# Shaping an antibody against a Streptomyces acyl carrier protein

The surface this binder covers is mostly helical, with acidic side chains scattered among hydrophobic ones and short loops alongside. It belongs to a Streptomyces acyl carrier protein, and the binder is an antibody Fv. All structures and effects on binding described here are computed, not measured.

Target: MTDAVFDTVRDCAVEVLQVAPDEVTEDAVFTEHLGATSLTLVELIMAIEEASGVDLPDTGVESVRTVRDACELVRGRL

Starting design: VH: QVQLQESGPGLVAPSQSLSITCTVSGFSHKFYTVNWVRQPPGKGLEWLGMILALGQTNYNSALKSRLSISKDNSKSQVFLKMNSLHTDDTARYYCARLYVLSRVYWGQGTTVTVSS VL: DIVLTQSPASLSASVGETVTITCRASGNIRKRIAWYQQKQGKSPQLLVYYASILGDGVPSRFSGSGSGTQYSLKINSLQPDDFGSYYCQHLRSSPRTFGGGTKLEIK

Predicted complex (target, then binder):
């Protein structure tokens, strides 16, 4: 079975950051590898909140550096 | 381009069930969250429910006992079922991908008439 | 459930005028609000999301504003193509309710 949280976060990153799916690995750094800015990280968190149904805190953006960080944020709120 | 298209029965008798299929197409996208919305003739938009990318469902509180939303990712389809139809359920039914920031997609809608 | 009270329900205005439509939420929706335009016989189209960000291809004469429970959509310099219905929708929580709508008729 695939990792549904990772798949969801990857799909959001593809949509918001306009990157290819294969660029989105767990170790990818949003700003350095995926071209994210402070603004697009907020938009990404909002998209992840929408797709996953969890209520993510506004301050979660400060703790999210890698794709793995985003996945852990979601998993911690399921 | 991502497209959503609804397919439904058109005319249905009261007390019967409604089934509508939303087919999503678009080679570069997967389902995230799909919403169902209806609009009675001459009236406003009413949110019915949604199915999240992770498979969880949420429903309009007033309609929850009559609604079921499911999906088949292998066919890129989402299904709306509504039981115990009334004439007040006559509406245009939409599936939509909402609140993905700048990329919002609505289907064209399908009209369902509930009449004897 | 969060209720959206949209006003006015209908509005007549001339080409070139500026109009404002308001949407009041029964609880804090933290800018999780979208505005849609719907022309007769067509599906709704996104105008604004996150209270104030314009959707792709939306003319700059449209603008959204607000925070907390009070939100508005402003249309500057109305064009003939702007007549139709407008809806706000919150996305803070489930259910994701819509406002009652505003019919904009151009004189």

H: and L: mark the binder's heavy and light chains, each numbered sequentially; unprefixed residues are the target's. Each step is compared with the current lead, initially the starting design, which has no reliable pose and so no assignable contacts.

## Step 1

Problem: What comes of phenylalanine in place of H:Leu101 and glutamine in place of H:Arg103, both in CDR-H3?

Solution: The pair ranks lower and the pose stays uncertain. Losing positive charge may matter against an acidic target.

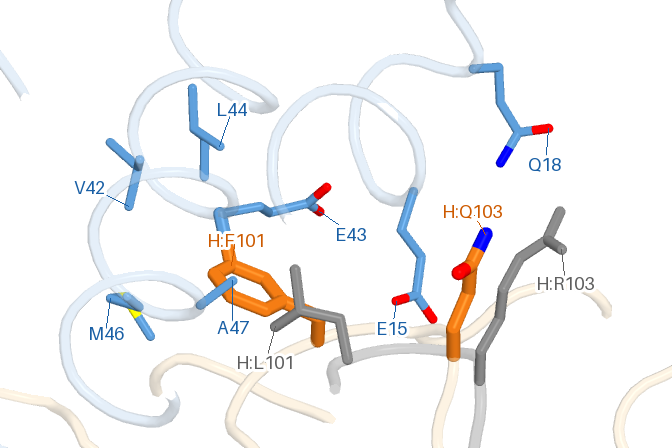
H:Leu101 to phenylalanine and H:Arg103 to glutamine near Glu15 and Glu43, with old side chains gray, new ones orange and target residues blue. Each close-up shows one of several predicted models, with close polar atoms joined by dashes; the text counts only contacts that most of the models share.

## Step 2

Problem: How does tyrosine in place of L:Arg92, in CDR-L3, fare?

Solution: It is predicted to be harmful. No pose emerges, though lost charge is again a possible cause.

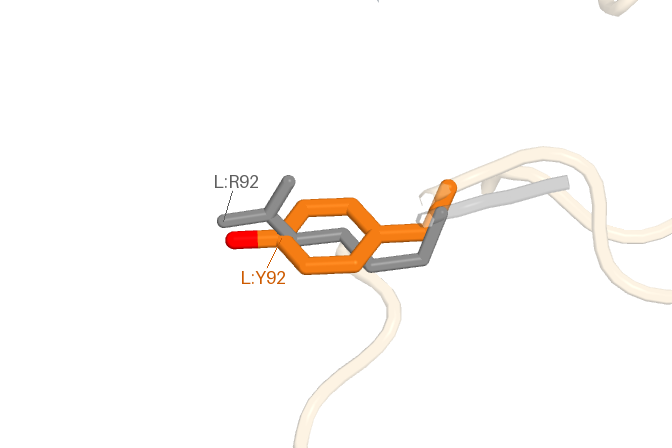
L:Arg92 to tyrosine, with no target residue close enough to draw.

## Step 3

Problem: What about isoleucine in place of H:Val100 (CDR-H3) with proline in place of L:Arg96 (CDR-L3)?

Solution: Predicted affinity falls. Without a dependable pose, added bulk, backbone restriction and lost charge all remain suspects.

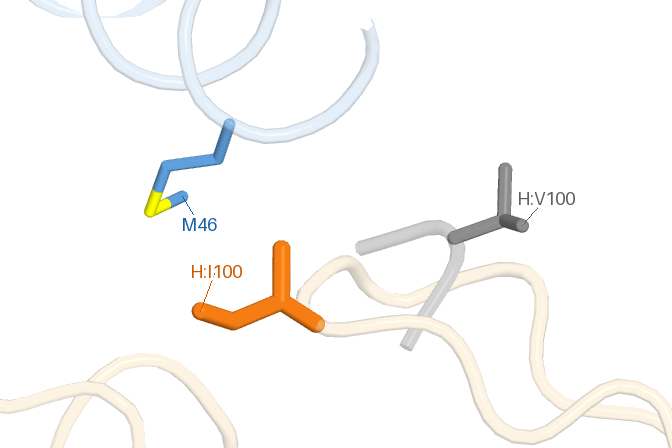
H:Val100 to isoleucine, with target Met46.

## Step 4

Problem: What follows from glutamine in place of H:Arg97, in CDR-H3?

Solution: The ranking holds and the lead stays. With the pose unresolved, this says little about the arginine's potential.

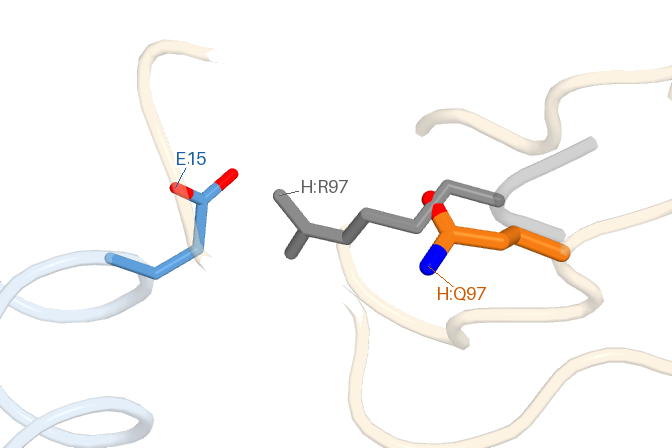
H:Arg97 to glutamine, with target Glu15.

## Step 5

Problem: What happens with glutamine in place of H:Tyr32 (CDR-H1) and lysine in place of L:Arg96?

Solution: The pair is predicted to be harmless but is not kept. Lysine preserves the charge, and placement remains uncertain.

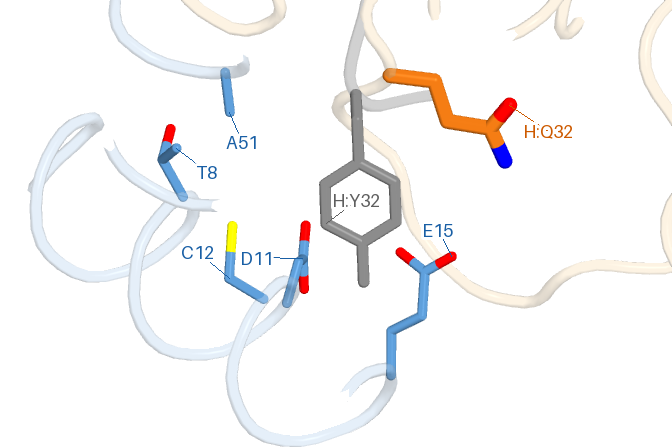
H:Tyr32 to glutamine, with target Asp11 and Glu15.

## Step 6

Problem: How does CDR-H3 take histidine in place of H:Tyr99 and proline in place of H:Arg103?

Solution: This variant ranks lower, with no settled pose. As in step 1, H:Arg103 is lost, but neither step isolates it.

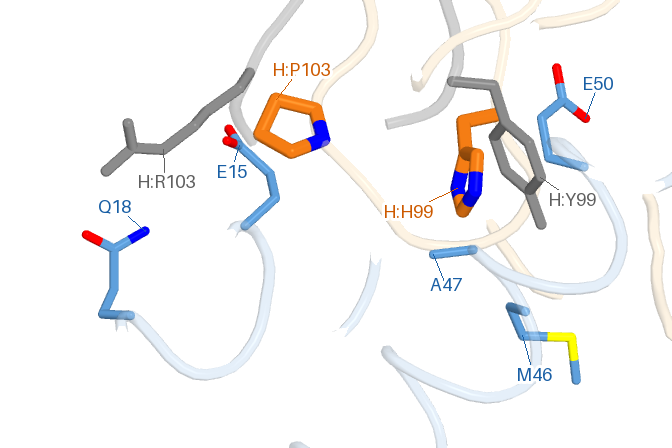
H:Tyr99 to histidine and H:Arg103 to proline, near target Glu15 and Met46.

## Step 7

Problem: What does tyrosine in place of L:Arg32 do in CDR-L1?

Solution: Predicted affinity drops, and there are no trustworthy contacts to explain why.

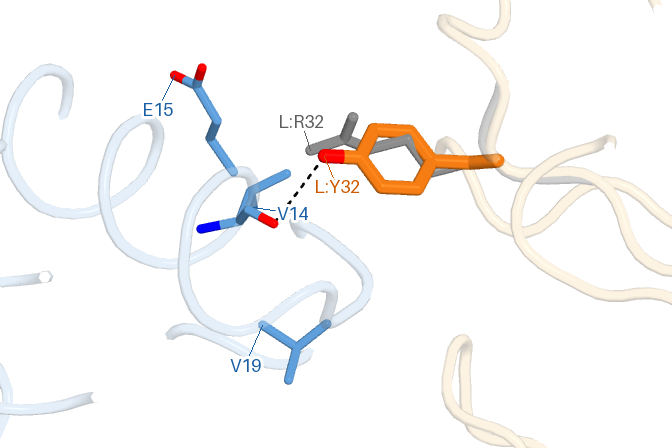
L:Arg32 to tyrosine, with target Val14, Glu15 and Val19.

## Step 8

Problem: What is the effect of lysine in place of H:Phe31, in CDR-H1?

Solution: Predicted affinity rises sharply, making this the current lead. A credible pose appears, with the lysine just grazing Asp7 and Asp11. So light a touch hardly explains the gain; trading a hydrophobic ring for positive charge near these acids may favor the whole orientation.

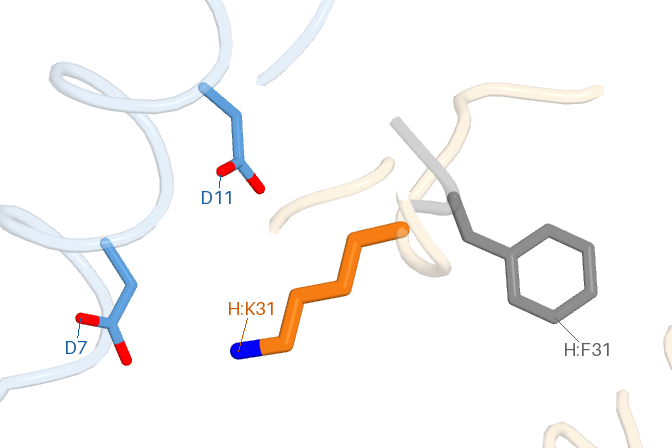
H:Phe31 to lysine, with target Asp7 and Asp11.

## Step 9

Problem: H:Tyr99 now rests against Glu15. What happens with alanine in its place?

Solution: The ranking barely moves, and tyrosine stays. Alanine makes no lasting contact, suggesting that the ring contributes little in this pose.

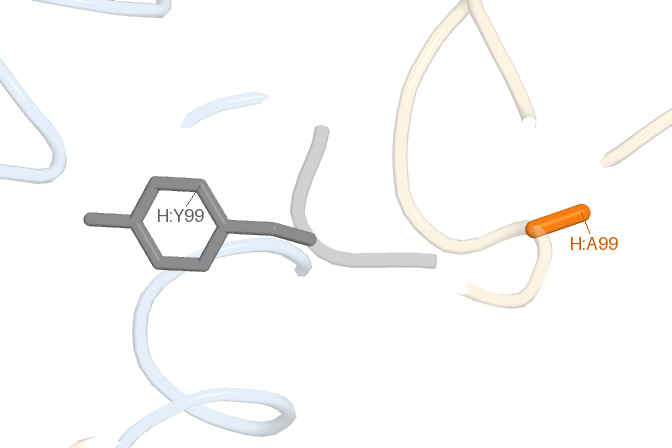
H:Tyr99 to alanine, with no target residue close enough to draw.

## Step 10

Problem: H:Gln56, in CDR-H2, brushes target Ser52, while L:Arg32 forms salt bridges with Glu49 and Asp58 and hydrogen-bonds to the Leu56 backbone. What about valine in place of H:Gln56 and tyrosine in place of L:Arg32?

Solution: The design ranks far lower and loses its defined pose. Tyrosine cannot form salt bridges, a plausible cause, though valine's share is unknown.

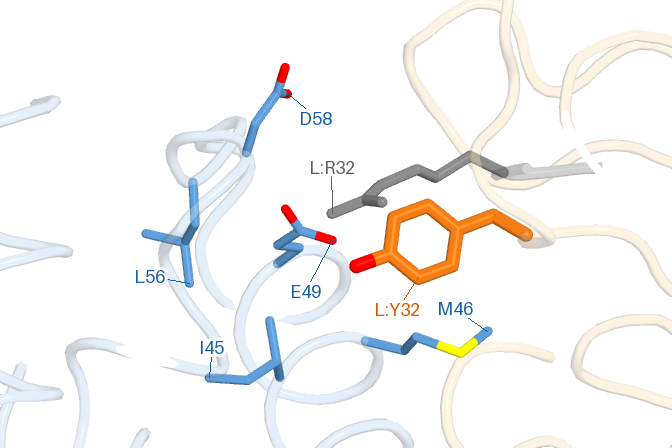
L:Arg32 to tyrosine, with target Glu49, Leu56 and Asp58.

## Step 11

Problem: L:Arg30, also in CDR-L1, pairs with Asp55 and Asp58 and, like L:Arg32, bonds to the Leu56 backbone. What comes of phenylalanine in place of both arginines?

Solution: Predicted affinity falls steeply and the pose becomes unreliable. Phenylalanine offers neither charge nor a side-chain hydrogen-bond donor, which probably leaves this acidic patch unsatisfied.

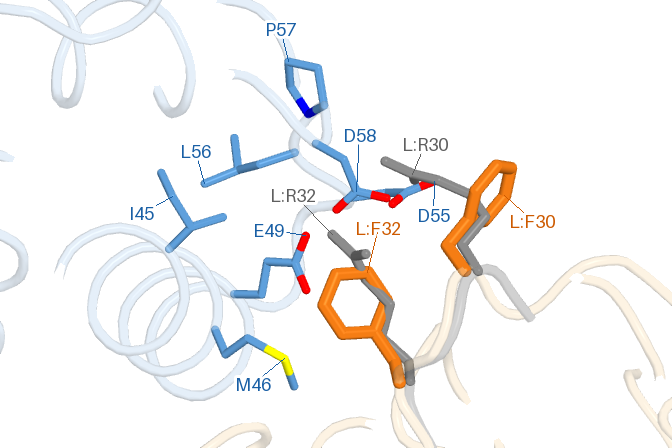
L:Arg30 and L:Arg32 to phenylalanine, near target Glu49, Asp55 and Asp58.

## Step 12

Problem: H:His29, in CDR-H1, lies against Asp11. How does leucine in its place fare?

Solution: It is predicted to be very harmful, leaving no clear pose. A purely hydrophobic side chain likely suits this acidic spot poorly.

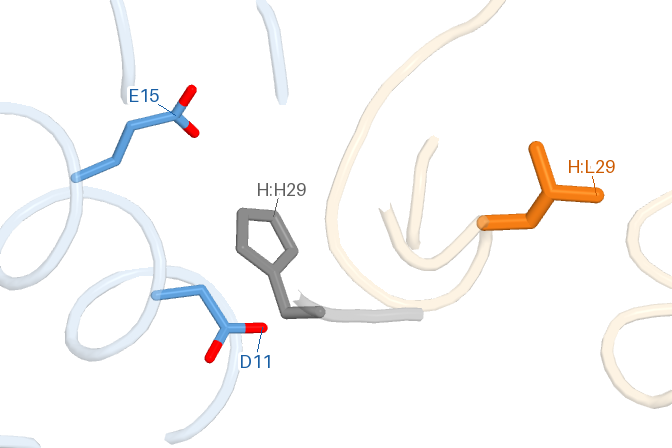
H:His29 to leucine, with target Asp11 and Glu15.

## Step 13

Problem: H:Leu52, in CDR-H2, leans on Gly53, and L:Ser93, in CDR-L3, has no stable contact. What about serine in place of H:Leu52 and alanine in place of L:Ser93?

Solution: The pair is predicted to be helpful and becomes the current lead. H:Ser52 nestles against target Ser52 and hydrogen-bonds to its backbone, while L:Ala93 skims Asp55.

Elsewhere, H:Asn58 gains a bond to the Gly53 backbone, H:Gln56 reaches Leu78 and L:Arg30 settles against Asp58. L:Arg30 loses its links to Asp55 and Leu56, and L:Arg32 its salt bridge to Glu49. The smaller serine may let CDR-H2 sit closer, but neither substitution is tested alone.

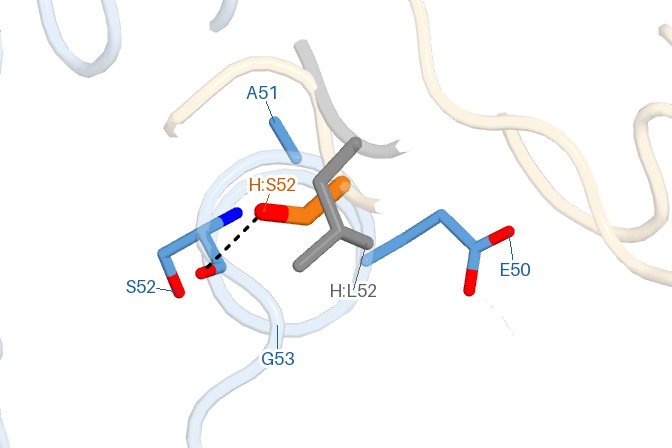
H:Leu52 to serine, with target Ser52 and Gly53.

## Step 14

Problem: H:Tyr99 now contacts Met46, and the backbone of L:Ser94, in CDR-L3, bonds to Asp55. What follows from tryptophan in place of H:Tyr99 and aspartate in place of L:Ser94?

Solution: The variant ranks lower. Tryptophan meets Cys12, Glu15 and Ala47, but aspartate only grazes Asp55, and L:Arg92 loses a bond to the Leu56 backbone. Repulsion between the aspartates may be responsible, as may tryptophan's bulk.

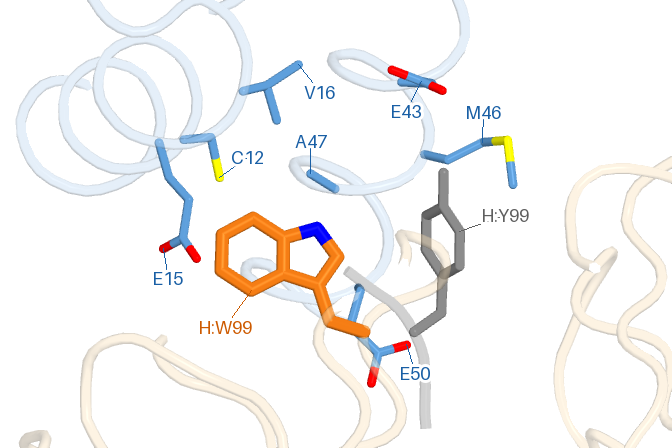
H:Tyr99 to tryptophan, with target Cys12, Glu15 and Ala47.

## Step 15

Problem: L:Arg32 now sits against Met46. What does tyrosine in its place do here?

Solution: Predicted affinity falls, although tyrosine keeps that contact and L:Tyr49 gains one with Glu43. Every variant with an aromatic ring here ranks lower, suggesting that charge near Glu49 matters even without a steady salt bridge.

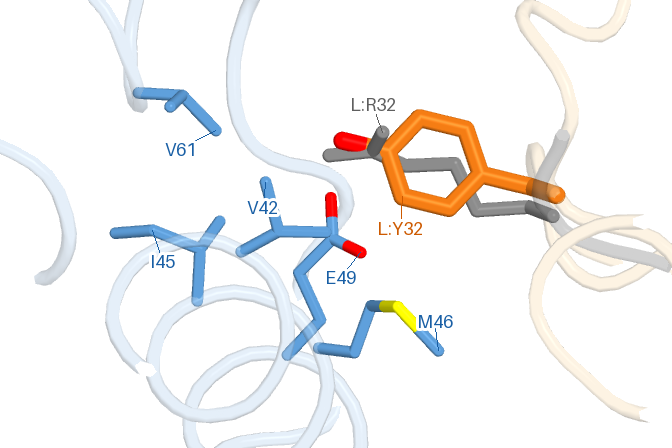
L:Arg32 to tyrosine, with target Met46 and Glu49.

## Step 16

Problem: H:Gln56 touches Gly53 and Leu78, while L:Ile29, in CDR-L1, has no persistent contact. What happens with valine in place of each?

Solution: This design ranks higher and becomes the current lead. H:Val56 keeps only Gly53, and L:Val29 stays off the target, so contacts do not explain the gain. The result does point toward L:Tyr32 as the liability in step 10.

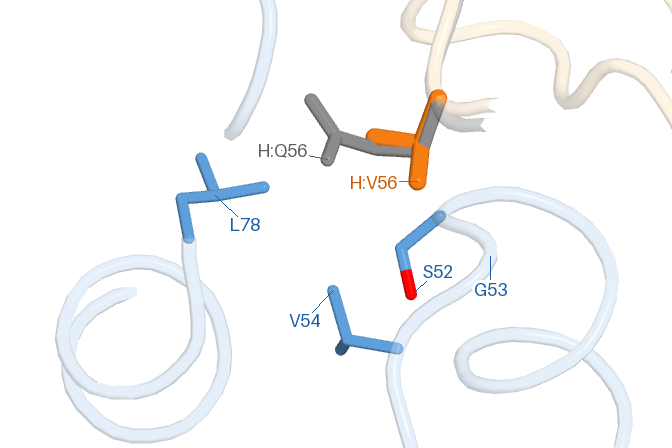
H:Gln56 to valine, with target Gly53 and Leu78.

## Step 17

Problem: In CDR-H2, H:Met50 presses on Gly53 and H:Asn58 bonds to its backbone. What about tyrosine in place of both?

Solution: Predicted affinity falls a long way. H:Tyr50 contacts Gly53 and bonds to its backbone, but H:Tyr58 scarcely reaches it, and H:Leu54 loses Thr8. The rings together may crowd this close-fitting loop.

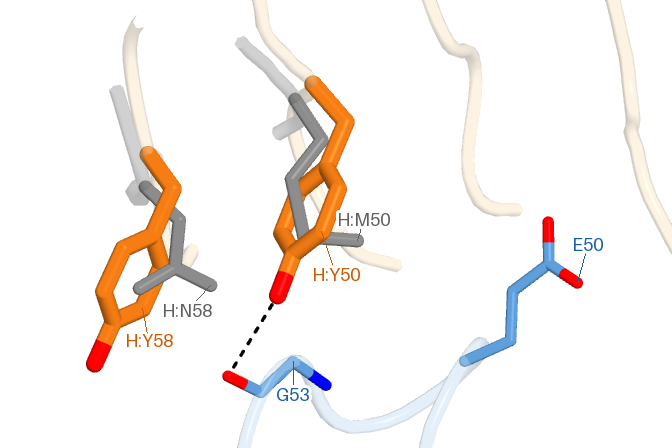
H:Met50 and H:Asn58 to tyrosine, with target Glu50 and Gly53.

## Step 18

Problem: H:His29 still lies against Asp11. How does arginine in its place fare?

Solution: It is predicted to be harmless, and histidine stays. Arginine keeps Asp11 and adds a salt bridge to Glu15, perhaps offset by H:Leu101 losing Val16.

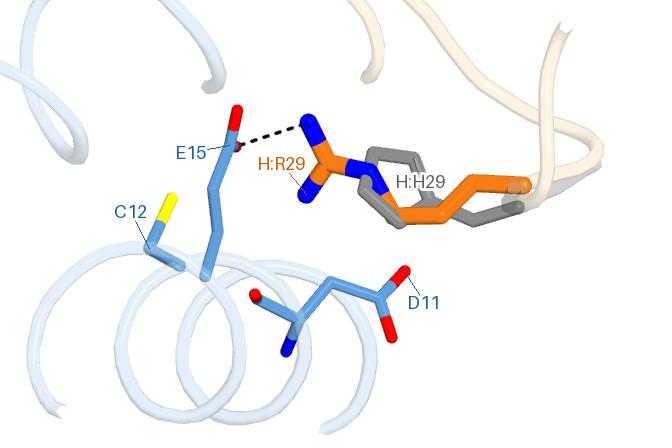
H:His29 to arginine, with target Asp11 and Glu15.

## What this target wants

The best design comes from step 16 and carries H:Lys31, H:Ser52, H:Val56, L:Val29 and L:Ala93. It ranks far above the start, with a confidently modelled interface.

Final design: VH: QVQLQESGPGLVAPSQSLSITCTVSGFSHKKYTVNWVRQPPGKGLEWLGMISALGVTNYNSALKSRLSISKDNSKSQVFLKMNSLHTDDTARYYCARLYVLSRVYWGQGTTVTVSS VL: DIVLTQSPASLSASVGETVTITCRASGNVRKRIAWYQQKQGKSPQLLVYYASILGDGVPSRFSGSGSGTQYSLKINSLQPDDFGSYYCQHLRASPRTFGGGTKLEIK

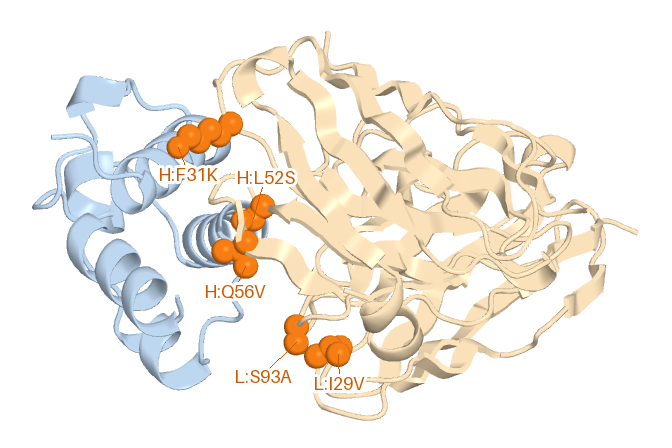
The final complex, target pale blue and binder pale orange, with substituted side chains as orange spheres.

The predictions favor positive charge facing the target's acids. In the final model, H:Arg97 and H:Arg103 pair with Glu15, L:Arg96 with Glu50, L:Arg32 and L:Arg92 with Glu49, and L:Arg30 and L:Arg92 with Asp58. Near Asp11, they favor lysine at H:31 and histidine or arginine at H:29.

Around target Ala51 to Gly53, they favor modest side chains and hydrogen bonds to the backbone, made by H:Ser52, H:Asn58 and the main chain of H:Ala53 and H:Leu54. H:Thr33 and H:Asn35 bond to Glu50.

Hydrophobic contacts, mostly untested individually, complete the interface: H:Leu54 on Ala4, Val5 and Thr8, H:Leu101 on Val16, and L:Tyr50 on Leu39, Val42 and Met46.

The predictions disfavor aromatic replacements for the light-chain arginines and hydrophobic residues at H:29 or H:31. On evidence from paired substitutions only, they also discourage bulky rings around Gly53 and an acid facing Asp55.